Researcher: The target is a lipoyl-binding domain-containing protein from Lentisphaerota, and the sequence may be one domain of it.
Target sequence: MITKVALPKFDANMNEGTIGKWFVAEGDMVSMGGPLVEIITDKTVFEFESPKTGILRQITAPENSVIPPGYILALIGKPEDKLPDVEEHNRGLMESYMKEKSVSIKQEKPVKKQDSGIPGKSKVRATPSAKRLAAEHKLDLSEIQAMFDVEVVNEKTVEQYLEKKAAKPGDK
Starting minibinder, 70 residues: SREIRRLMRRFARLARRRLGFYFSDREYDRLMEEFIREYAPHLSPRDRRELIFQMEAYRNQLRYMREINQ

Here is the predicted structure of the unmutated complex.
């Protein structure tokens, strides 16, 4: 039976990986734990190891491919195994990835502001990580913004607020 | 870097041998700490962060290997 080797998500923030050097070729015997291919991310380069022992029947993500997590990059099995067609699966993932990337590019250009036509409560400008951290500790972002006199509250700003709170035990 | 690659190859072999595919997060974290203390105590903060990132990625590779081989 053919094993479909997919790019796993190596950390929560991984949106893609670039295929570097393949250490093996189609037709080669590979061993579980043996090196298959370099994966290049924005942080570093890893050696991705084979999850299975068998013949590398097909490379489906060649060198320099940029692929999202879940993309099938190799097929491993016996010489007599029937190769599954993974093209539709990979195409679907690539379409979703390209759509998300296109939205990010457009958001830099002509994105309408959240405050267009919305009167009322002021909203604190904060990065997503700052919002998550503040929510986790039930902190008031407007208080943090005022305390540090910043236009945008980032994760570092929230961390500095937490340090000040910990160093000065409150009577509250 | 060439030193981080060498350290990771050593760590990967150790993790497979001592933990296999069935380990708790606590066991994995302890092995990471022991390895850094014994084999990489003098890494710069930057190189240590890179090594730790690769060790965390390898945790997920081992979990993936477990899933594939169930």
């Amino acid at each position: 039976m053919i094993t479909k080797v997919a790019l796993p998500k190596f950390d929560a923030n991984m949106n893609e990986g670039t295929i570097g050097k393949w250490f093996v070729a189609e037709g080669d015997m590979v061993s579980m734990g043996g090196p298959l291919v370099e994966i290049i991310t924005d942080k570093t380069v890893f050696e991705f190891e084979s999850p299975k022992t068998g013949i590398l029947r097909q490379i489906t993500a060649p060198e320099n491919s940029v692929i999202p997590p879940g993309y099938i990059l190799a097929l491993i099995g016996k010489p007599e195994d029937k190769l599954p067609d993974v093209e539709e699966h990979n195409r679907g993932l690539m379409e979703s990835y390209m759509k998300e990337k296109s939205v990010s590019i457009k958001q830099e250009k002509p994105v309408k502001k959240q405050d267009s036509g919305i009167p009322g409560k002021s909203k604190v400008r904060a990065t997503p990580s700052a919002k998550r951290l503040a929510a986790e500790h039930k902190l008031d972002l407007s208080e943090i913004q005022a305390m540090f006199d910043v236009e945008v509250v980032n994760e570092k700003t929230v961390e500095q607020y937490l340090e000040k709170k910990a160093a000065k035990p409150g009577d509250k | 870097s060439r030193e981080i690659r060498r350290l990771m190859r050593r760590f990967a072999r150790l993790a497979r041998r001592r933990l296999g595919f069935y380990f708790s997060d606590r066991e994995y974290d302890r092995l990471m700490e022991e390895f850094i203390r014994e084999y990489a105590p003098h890494l710069s903060p930057r190189d240590r962060r890179e090594l730790i990132f690769q060790m965390e990625a390898y945790r997920n590779q081992l979990r993936y290997m477990r899933e594939i081989n169930q």
Every statement about binding here is read from computed structures; nothing has been measured. The first variant is A57M + N69Y, both in the binder's helix 3. How does it compare with the starting design?

Modeller: Predicted binding is strongly reduced, so the starting design stays the incumbent. There, the binder's Ala57 packs against target Phe10 and Phe46, while Asn69 hydrogen-bonds to the backbone of Pro51 and to Lys52. The variant has no reliable predicted placement, so its new contacts can't be read. Both new side chains are much larger, which may crowd the interface, but the pair doesn't show which one matters.

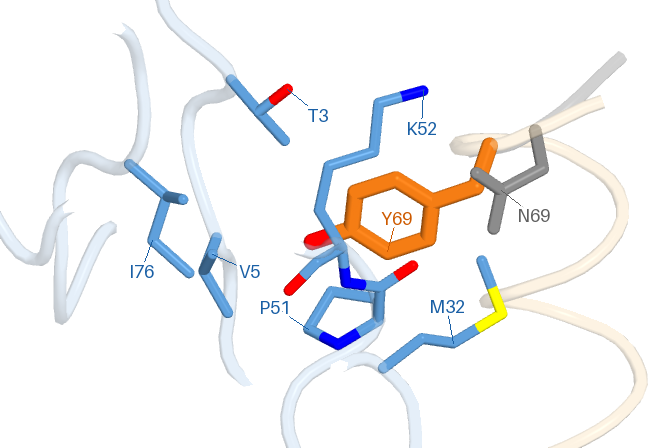
N69Y laid onto the earlier design's pose, with the old side chain in gray, the new one in orange and target residues including Pro51 and Lys52 in blue. These views use one predicted model apiece and draw its polar contacts as dashes; the description keeps to bonds found in a majority of the models.

Researcher: Next is R9L + F21K + A57Q. Position 9 is in helix 1, 21 in a loop and 57 in helix 3. What happens to the score?

Modeller: The variant is far inferior by the score, and the incumbent is kept. Arg9 starts with a salt bridge to target Glu47, Phe21 packs on Met32, and Ala57 sits against Phe10 and Phe46. No dependable pose emerges for the triple variant. Leucine can't replace arginine's charge, which is one plausible factor, but the three substitutions can't be separated.

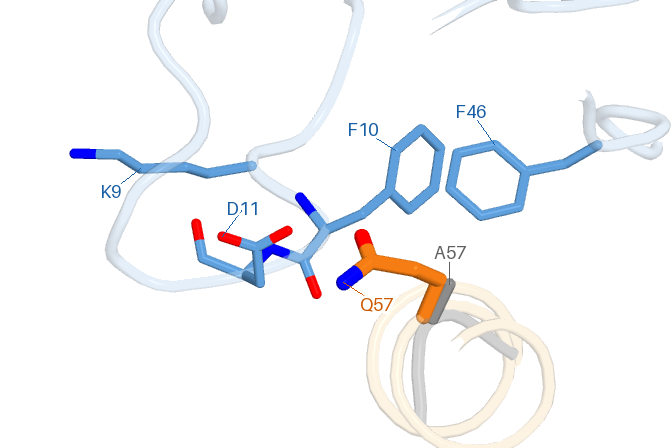
A57Q laid onto the earlier design's pose, beside target residues Lys9, Phe10, Asp11 and Phe46.

Researcher: Now a single substitution near the end of helix 3: I68Q. Does the polar side chain suit this spot?

Modeller: It is predicted to be deleterious, and the incumbent stands. Ile68 packs on target Thr3, Pro51 and Lys52; Gln68 keeps only the contact with Pro51. A likely reason is that glutamine is more polar and gives a poorer greasy contact than isoleucine.

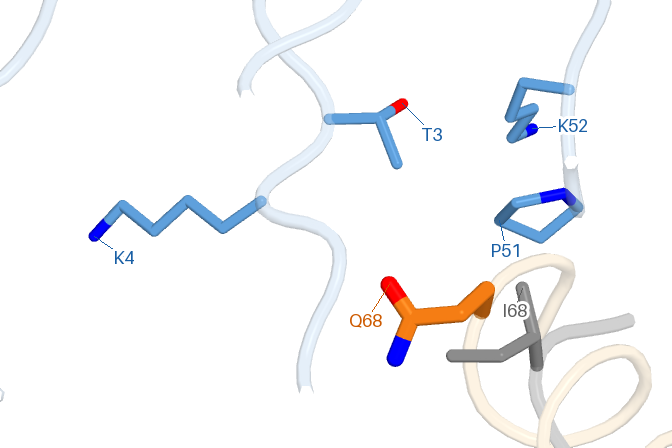
I68Q beside target residues Thr3, Lys4, Pro51 and Lys52.

Researcher: Y64R, also in helix 3, exchanges an aromatic ring for a positive charge. What is its effect?

Modeller: It is predicted to be severely damaging, so Tyr64 remains. This tyrosine hydrogen-bonds to the backbone of target Ala6 and packs on Pro8, Phe48 and Pro51. With arginine, the prediction no longer settles on a trustworthy pose. The inference is that a charged chain is a poor substitute for an aromatic one among these largely nonpolar neighbors.

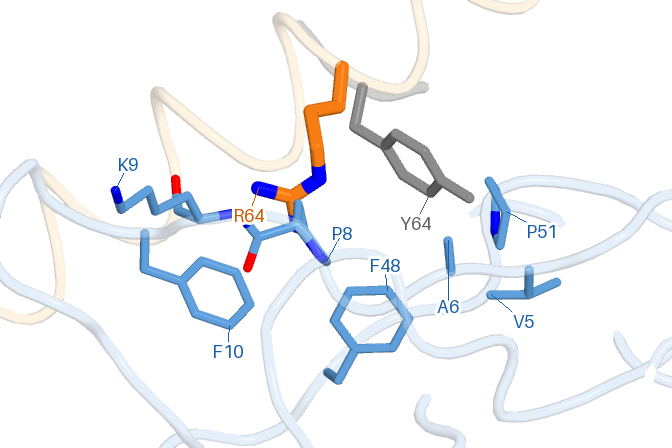
Y64R laid onto the earlier design's pose, near target residues Ala6, Pro8, Phe48 and Pro51.

Researcher: In helix 1, R5D reverses a charge. How does the modelled interface respond?

Modeller: It deteriorates sharply, and the incumbent is unchanged. Arg5 forms salt bridges with target Glu38 and Glu47. Aspartate would put a negative charge near two others, so repulsion probably contributes. The variant's own pose is too uncertain to show where Asp5 would go.

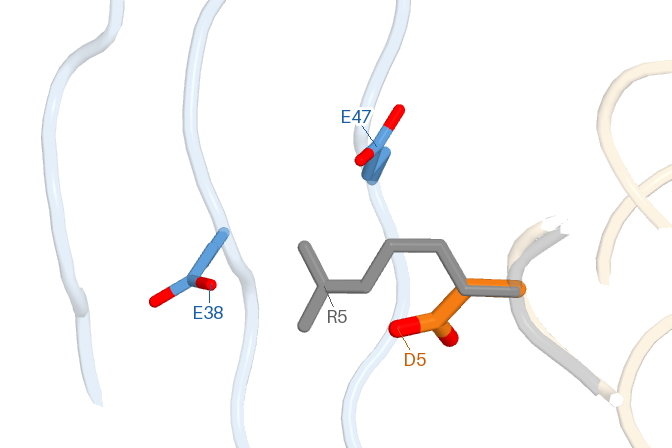
R5D laid onto the earlier design's pose, facing target residues Glu38 and Glu47.

Researcher: Consider R9E + E50L + F53I: another charge reversal in helix 1, with two substitutions in helix 3. Is the combination better or worse?

Modeller: Neither: predicted binding is essentially unchanged, and the incumbent is retained. Arg9 loses its salt bridge to target Glu47, leaving Glu9 close to a like charge. Glu50 gives up a hydrogen bond to Thr44, and Leu50 makes no lasting contact. Phe53 packs on Lys43 and Thr44, whereas Ile53 keeps only Thr44. These losses would suggest a penalty, so the contacts don't explain the neutral result.

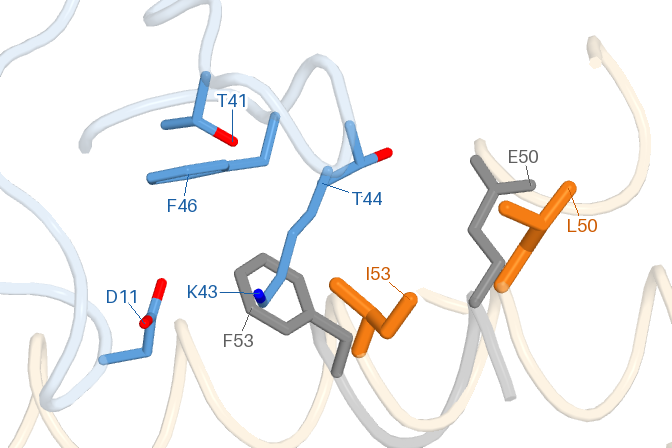
F53I and E50L near target residues Asp11, Lys43, Thr44 and Phe46.

Researcher: What about F21Y + E50A + M65F, with one substitution in the loop and two in helix 3?

Modeller: The variant is predicted to be neutral, so none of the three is carried forward. Tyr21 still packs on target Met32, as Phe21 does. Ala50 loses Glu50's hydrogen bond to Thr44. Phe65 keeps Met65's contacts with Glu49 and Pro51 and adds Ser50. Elsewhere, Asn69 gains packing on Lys52, but Gln54 loses Phe46, Gln61 loses a hydrogen bond to the backbone of Glu47, and Tyr64 loses Pro51. Gains and losses may roughly cancel.

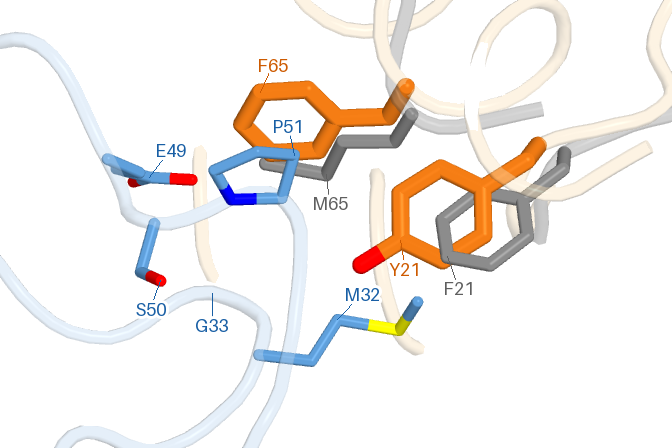
M65F and F21Y with target residues Met32, Gly33, Glu49, Ser50 and Pro51.

Researcher: R16E is a lone charge reversal in helix 1. Is it tolerated?

Modeller: No, it is predicted to be highly deleterious, and Arg16 stays. The arginine packs on target Gly33 and makes a salt bridge with Glu49. Glutamate would lose that attraction and set like charges near each other, a probable cause of the drop. The variant gives no reliable pose to check this against.

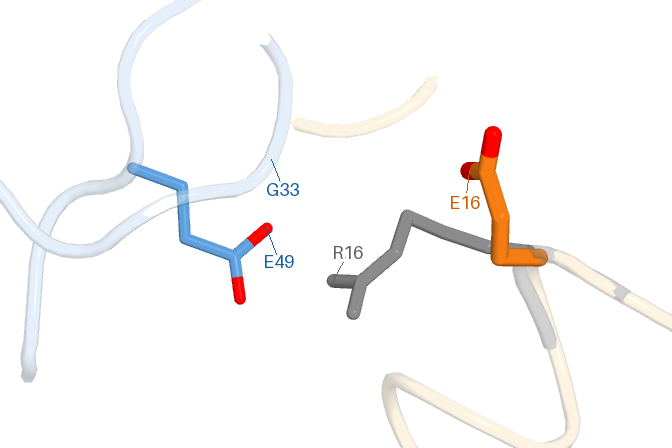
R16E laid onto the earlier design's pose, beside target residues Gly33 and Glu49.

Researcher: R5I + Q54H pairs helix 1 with helix 3. Where does that leave the score?

Modeller: Below the incumbent's, which therefore holds. Arg5 has salt bridges to target Glu38 and Glu47; Ile5 only grazes Glu47. His54 preserves Gln54's hydrogen bond to Thr44 and its packing on Thr44 and Phe46. Gln61 also loses a hydrogen bond to the backbone of Glu47. The lost charge at position 5 is the likelier culprit, though the pair doesn't prove it.

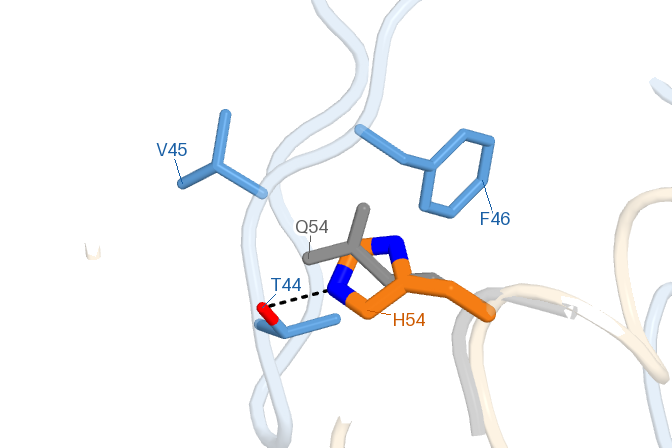
Q54H with target residues Thr44, Val45 and Phe46.

Researcher: Three helix 3 substitutions come next: Q54M + E56Q + Y64D. How do they fare together?

Modeller: Predicted binding falls steeply, and the incumbent is kept. Gln54 contacts target Thr44 and Phe46, Glu56 only brushes Phe10, and Tyr64 bonds to the backbone of Ala6 while packing on Pro8, Phe48 and Pro51. No confident placement survives the changes. Aspartate has neither the size nor the aromatic ring of tyrosine, which may matter most here, but the effects remain entangled.

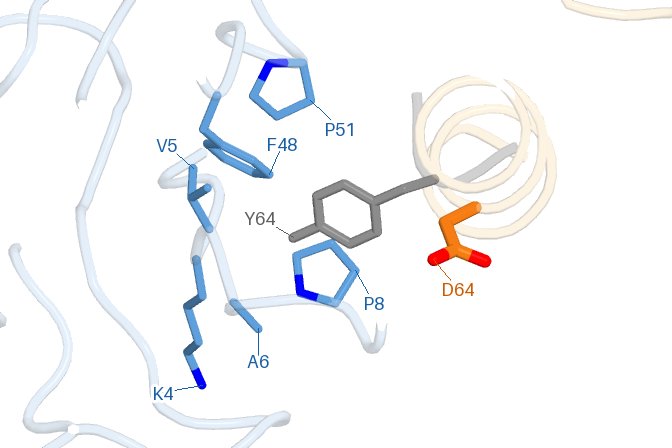
Y64D laid onto the earlier design's pose, near target residues Ala6, Pro8, Phe48 and Pro51.

Researcher: Back to position 68, this time with an aromatic side chain: I68Y. What does the prediction say?

Modeller: The variant is inferior by the score, so Ile68 remains. Tyr68 keeps the packing on target Thr3, Pro51 and Lys52. Its side chain adds a hydrogen bond to the backbone of Lys4, and its own backbone bonds to Lys52. Meanwhile, Asn69 loses its hydrogen bond to Lys52. Counting contacts would favor the variant, so they don't account for the result.

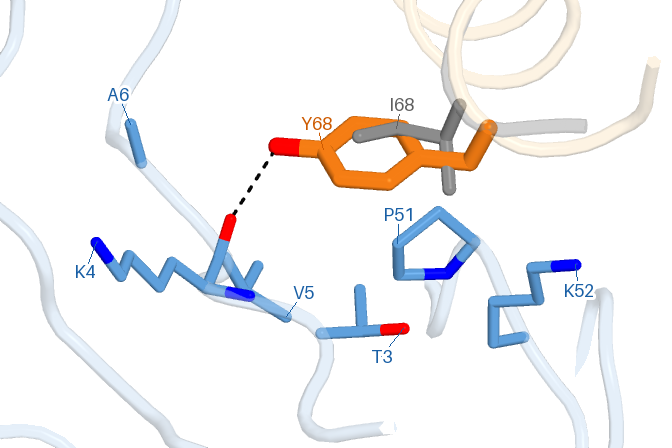
I68Y with target residues Thr3, Lys4, Pro51 and Lys52.

Researcher: Y58V, in helix 3, removes both a ring and a hydroxyl group. Is that advantageous or damaging?

Modeller: Damaging, according to the prediction, and the incumbent continues. Tyr58 hydrogen-bonds to target Glu49 and packs on it; Val58 has no steady contact with the target. Gln61 picks up a hydrogen bond and packing at Glu49, and Asn69 packs on Lys52. However, Arg5 loses both salt bridges, to Glu38 and Glu47, and Gln54 no longer packs on Phe46. Valine is smaller and can't hydrogen-bond through its side chain, which plausibly explains the direct loss.

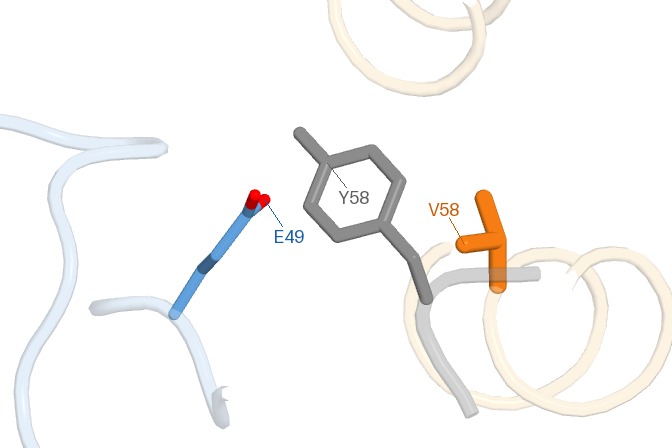
Y58V beside target residue Glu49.

Researcher: A12S + F53Y adds one hydroxyl group in helix 1 and another in helix 3. What is the outcome?

Modeller: Predicted binding is improved, and both substitutions are carried forward in a new incumbent. Ala12 scarcely meets target Glu49, while Ser12 hydrogen-bonds to it. Tyr53 retains Phe53's packing on Lys43 and Thr44, then adds packing and a hydrogen bond at Asp11. Ala57 loses its contact with Phe46. The new polar groups probably help by meeting acidic residues, but their shares can't be divided.

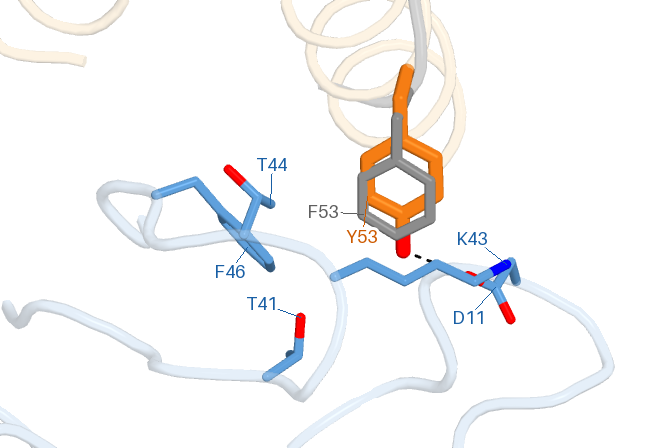
F53Y with target residues Asp11, Lys43, Thr44 and Phe46.

Researcher: With Ser12 and Tyr53 in place, Y58F + M65L changes two more helix 3 positions. Does the interface hold?

Modeller: It deteriorates badly, so this pair is dropped. Tyr58's hydrogen bond and packing at target Glu49 shrink to a faint touch from Phe58. Leu65 keeps Met65's contact with Pro51 but loses Glu49. The whole pose shifts: Tyr64 gains packing on Ala6, while Gln61 loses Phe10 and its hydrogen bonds to the backbone of Glu47 and Glu49. Losing the tyrosine's hydroxyl may contribute, but the pair can't settle it.

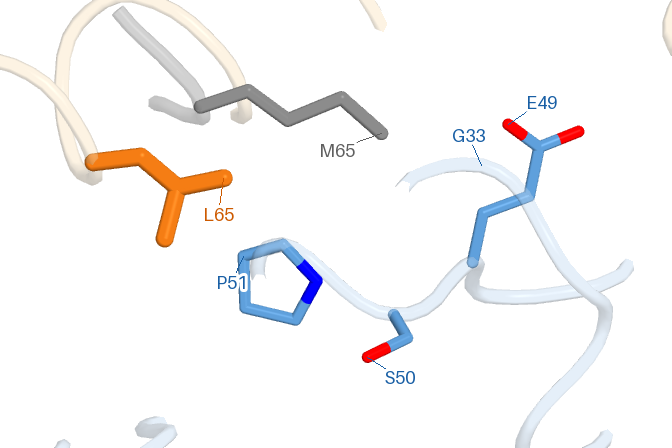
M65L near target residues Gly33, Glu49, Ser50 and Pro51.

Researcher: A57G leaves position 57 with no side chain beyond hydrogen. How does it compare with the incumbent?

Modeller: It is superior by the score, and Gly57 joins Ser12 and Tyr53 in the incumbent. Ala57 packs on target Phe10; Gly57 lightly touches Phe10 and Phe46. At the same time, Tyr53 gains packing on Phe46. A smaller residue may leave more room for that neighboring contact.

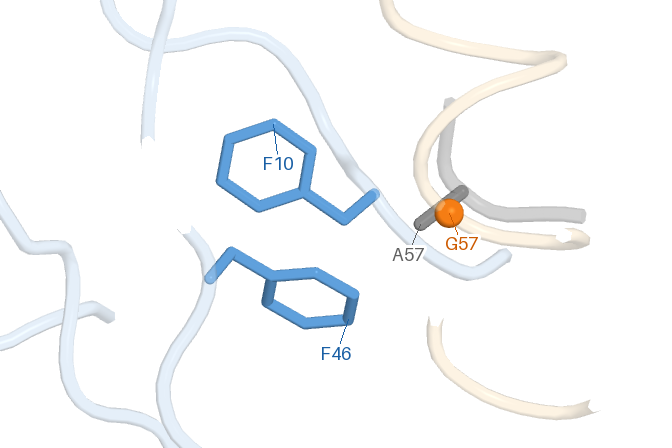
A57G beside target residues Phe10 and Phe46.

Researcher: R5N + R9Y removes two positive charges from helix 1. What follows?

Modeller: A large predicted loss follows, and both arginines stay. In the incumbent, Arg5 has salt bridges with target Glu38 and Glu47 and also packs on Glu47, to which Arg9 forms another salt bridge. The variant lacks a confident pose. Neither asparagine nor tyrosine supplies a positive charge for these acids, a reasonable explanation for the pair as a whole.

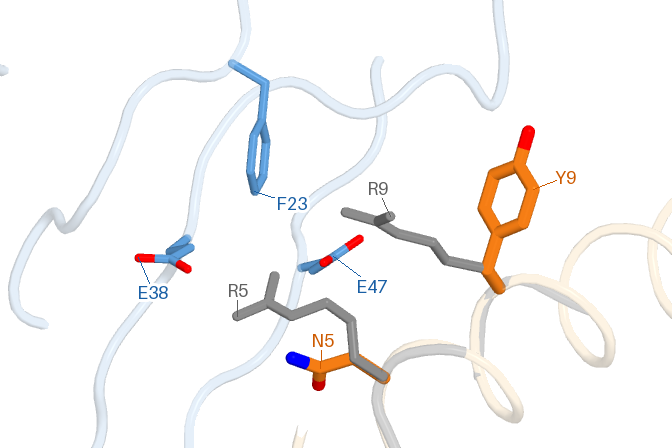
R9Y and R5N laid onto the earlier design's pose, with target residues Phe23, Glu38 and Glu47.

Researcher: F21L + P41S + Q54N touches two loop positions and one in helix 3. Is it beneficial, neutral or deleterious?

Modeller: It is predicted to be beneficial, and all three substitutions enter the incumbent. Leu21 packs on target Met32 just as Phe21 does, and neither Pro41 nor Ser41 has a steady target contact. Asn54 keeps Gln54's hydrogen bond to Thr44 and packs there, but loses the one to the backbone of Val45. Glu50 also loses its hydrogen bond to Thr44. These contacts don't explain the gain or identify its source.

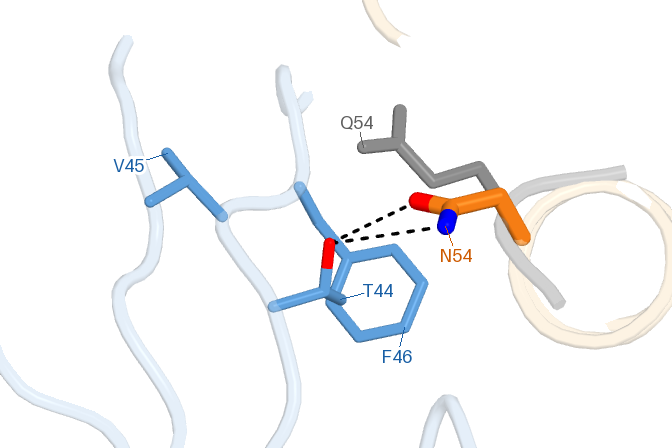
Q54N with target residues Thr44, Val45 and Phe46.

Researcher: R9P + R46M + Y53Q spans helix 1 and helix 3. How does it score against that incumbent?

Modeller: Far lower, so it isn't adopted. Arg9's packing and salt bridge at target Glu47 vanish with Pro9. Position 46 has no steady contact before or after. Tyr53 hydrogen-bonds to Asp11 and packs on Asp11, Lys43, Thr44 and Phe46; Gln53 only skims the last three. Arg5 also loses its packing and salt bridge at Glu47. Lost charge pairing and lost aromatic contact both fit the decline, in unknown proportions.

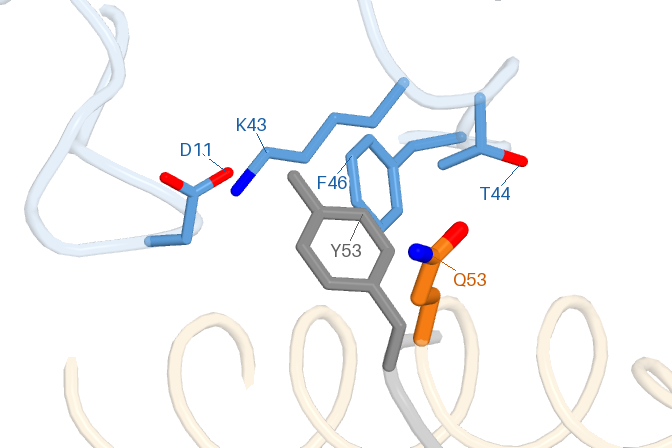
Y53Q with target residues Asp11, Lys43, Thr44 and Phe46.

Researcher: Which design is the overall best, then?

Modeller: The last incumbent, which carries A12S + F21L + P41S + F53Y + Q54N + A57G. Its predicted binding is far better than the starting design's, with a confident modelled interface.
Final sequence: SREIRRLMRRFSRLARRRLGLYFSDREYDRLMEEFIREYASHLSPRDRRELIYNMEGYRNQLRYMREINQ

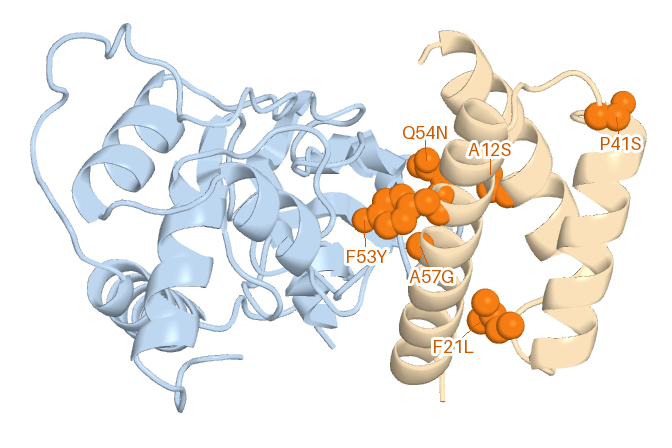
The whole final complex, with the target in pale blue, the binder in pale orange and the side chains that differ from the start as orange spheres.

Researcher: What does this target want from a binder?

Modeller: The predictions favor positive charge on helix 1, facing the target's acidic residues. Arg5 serves Glu38 and Glu47, and Arg16 serves Glu49; reversing either charge alone is heavily penalized. Arg9 also pairs with Glu47, but its case is less certain, because R9E is tolerated in one combination while other replacements appear only in losing groups.

Along helix 3, position 64 favors tyrosine against Ala6, Pro8, Phe48 and Pro51; avoid arginine, and probably aspartate. Position 68 favors isoleucine over glutamine or tyrosine. Tyr58 suits Glu49: valine is worse alone, and phenylalanine appears in a losing pair. Position 57 favors glycine, while the larger methionine and glutamine occur only in losing combinations.

Position 53 seems to suit tyrosine, which reaches Asp11 as well as Lys43, Thr44 and Phe46, though its gain came alongside Ser12. Isoleucine was tolerated there in company, and glutamine was part of a large loss. Asn54 and Leu21 belong to an improved group, without individual proof. Position 65 accepts phenylalanine in a neutral group, but leucine falls in a losing one. Asn60, Gln61 and Asn69 make polar contacts worth keeping, though the first two were never substituted and Asn69 was changed only in a pair.

Overall, the predictions favor arginines opposite the acids, tyrosines where a ring and a hydroxyl both find partners, and a very small residue at 57. They advise against placing negative charge near Glu38, Glu47 or Glu49, and against judging a variant by its number of contacts alone.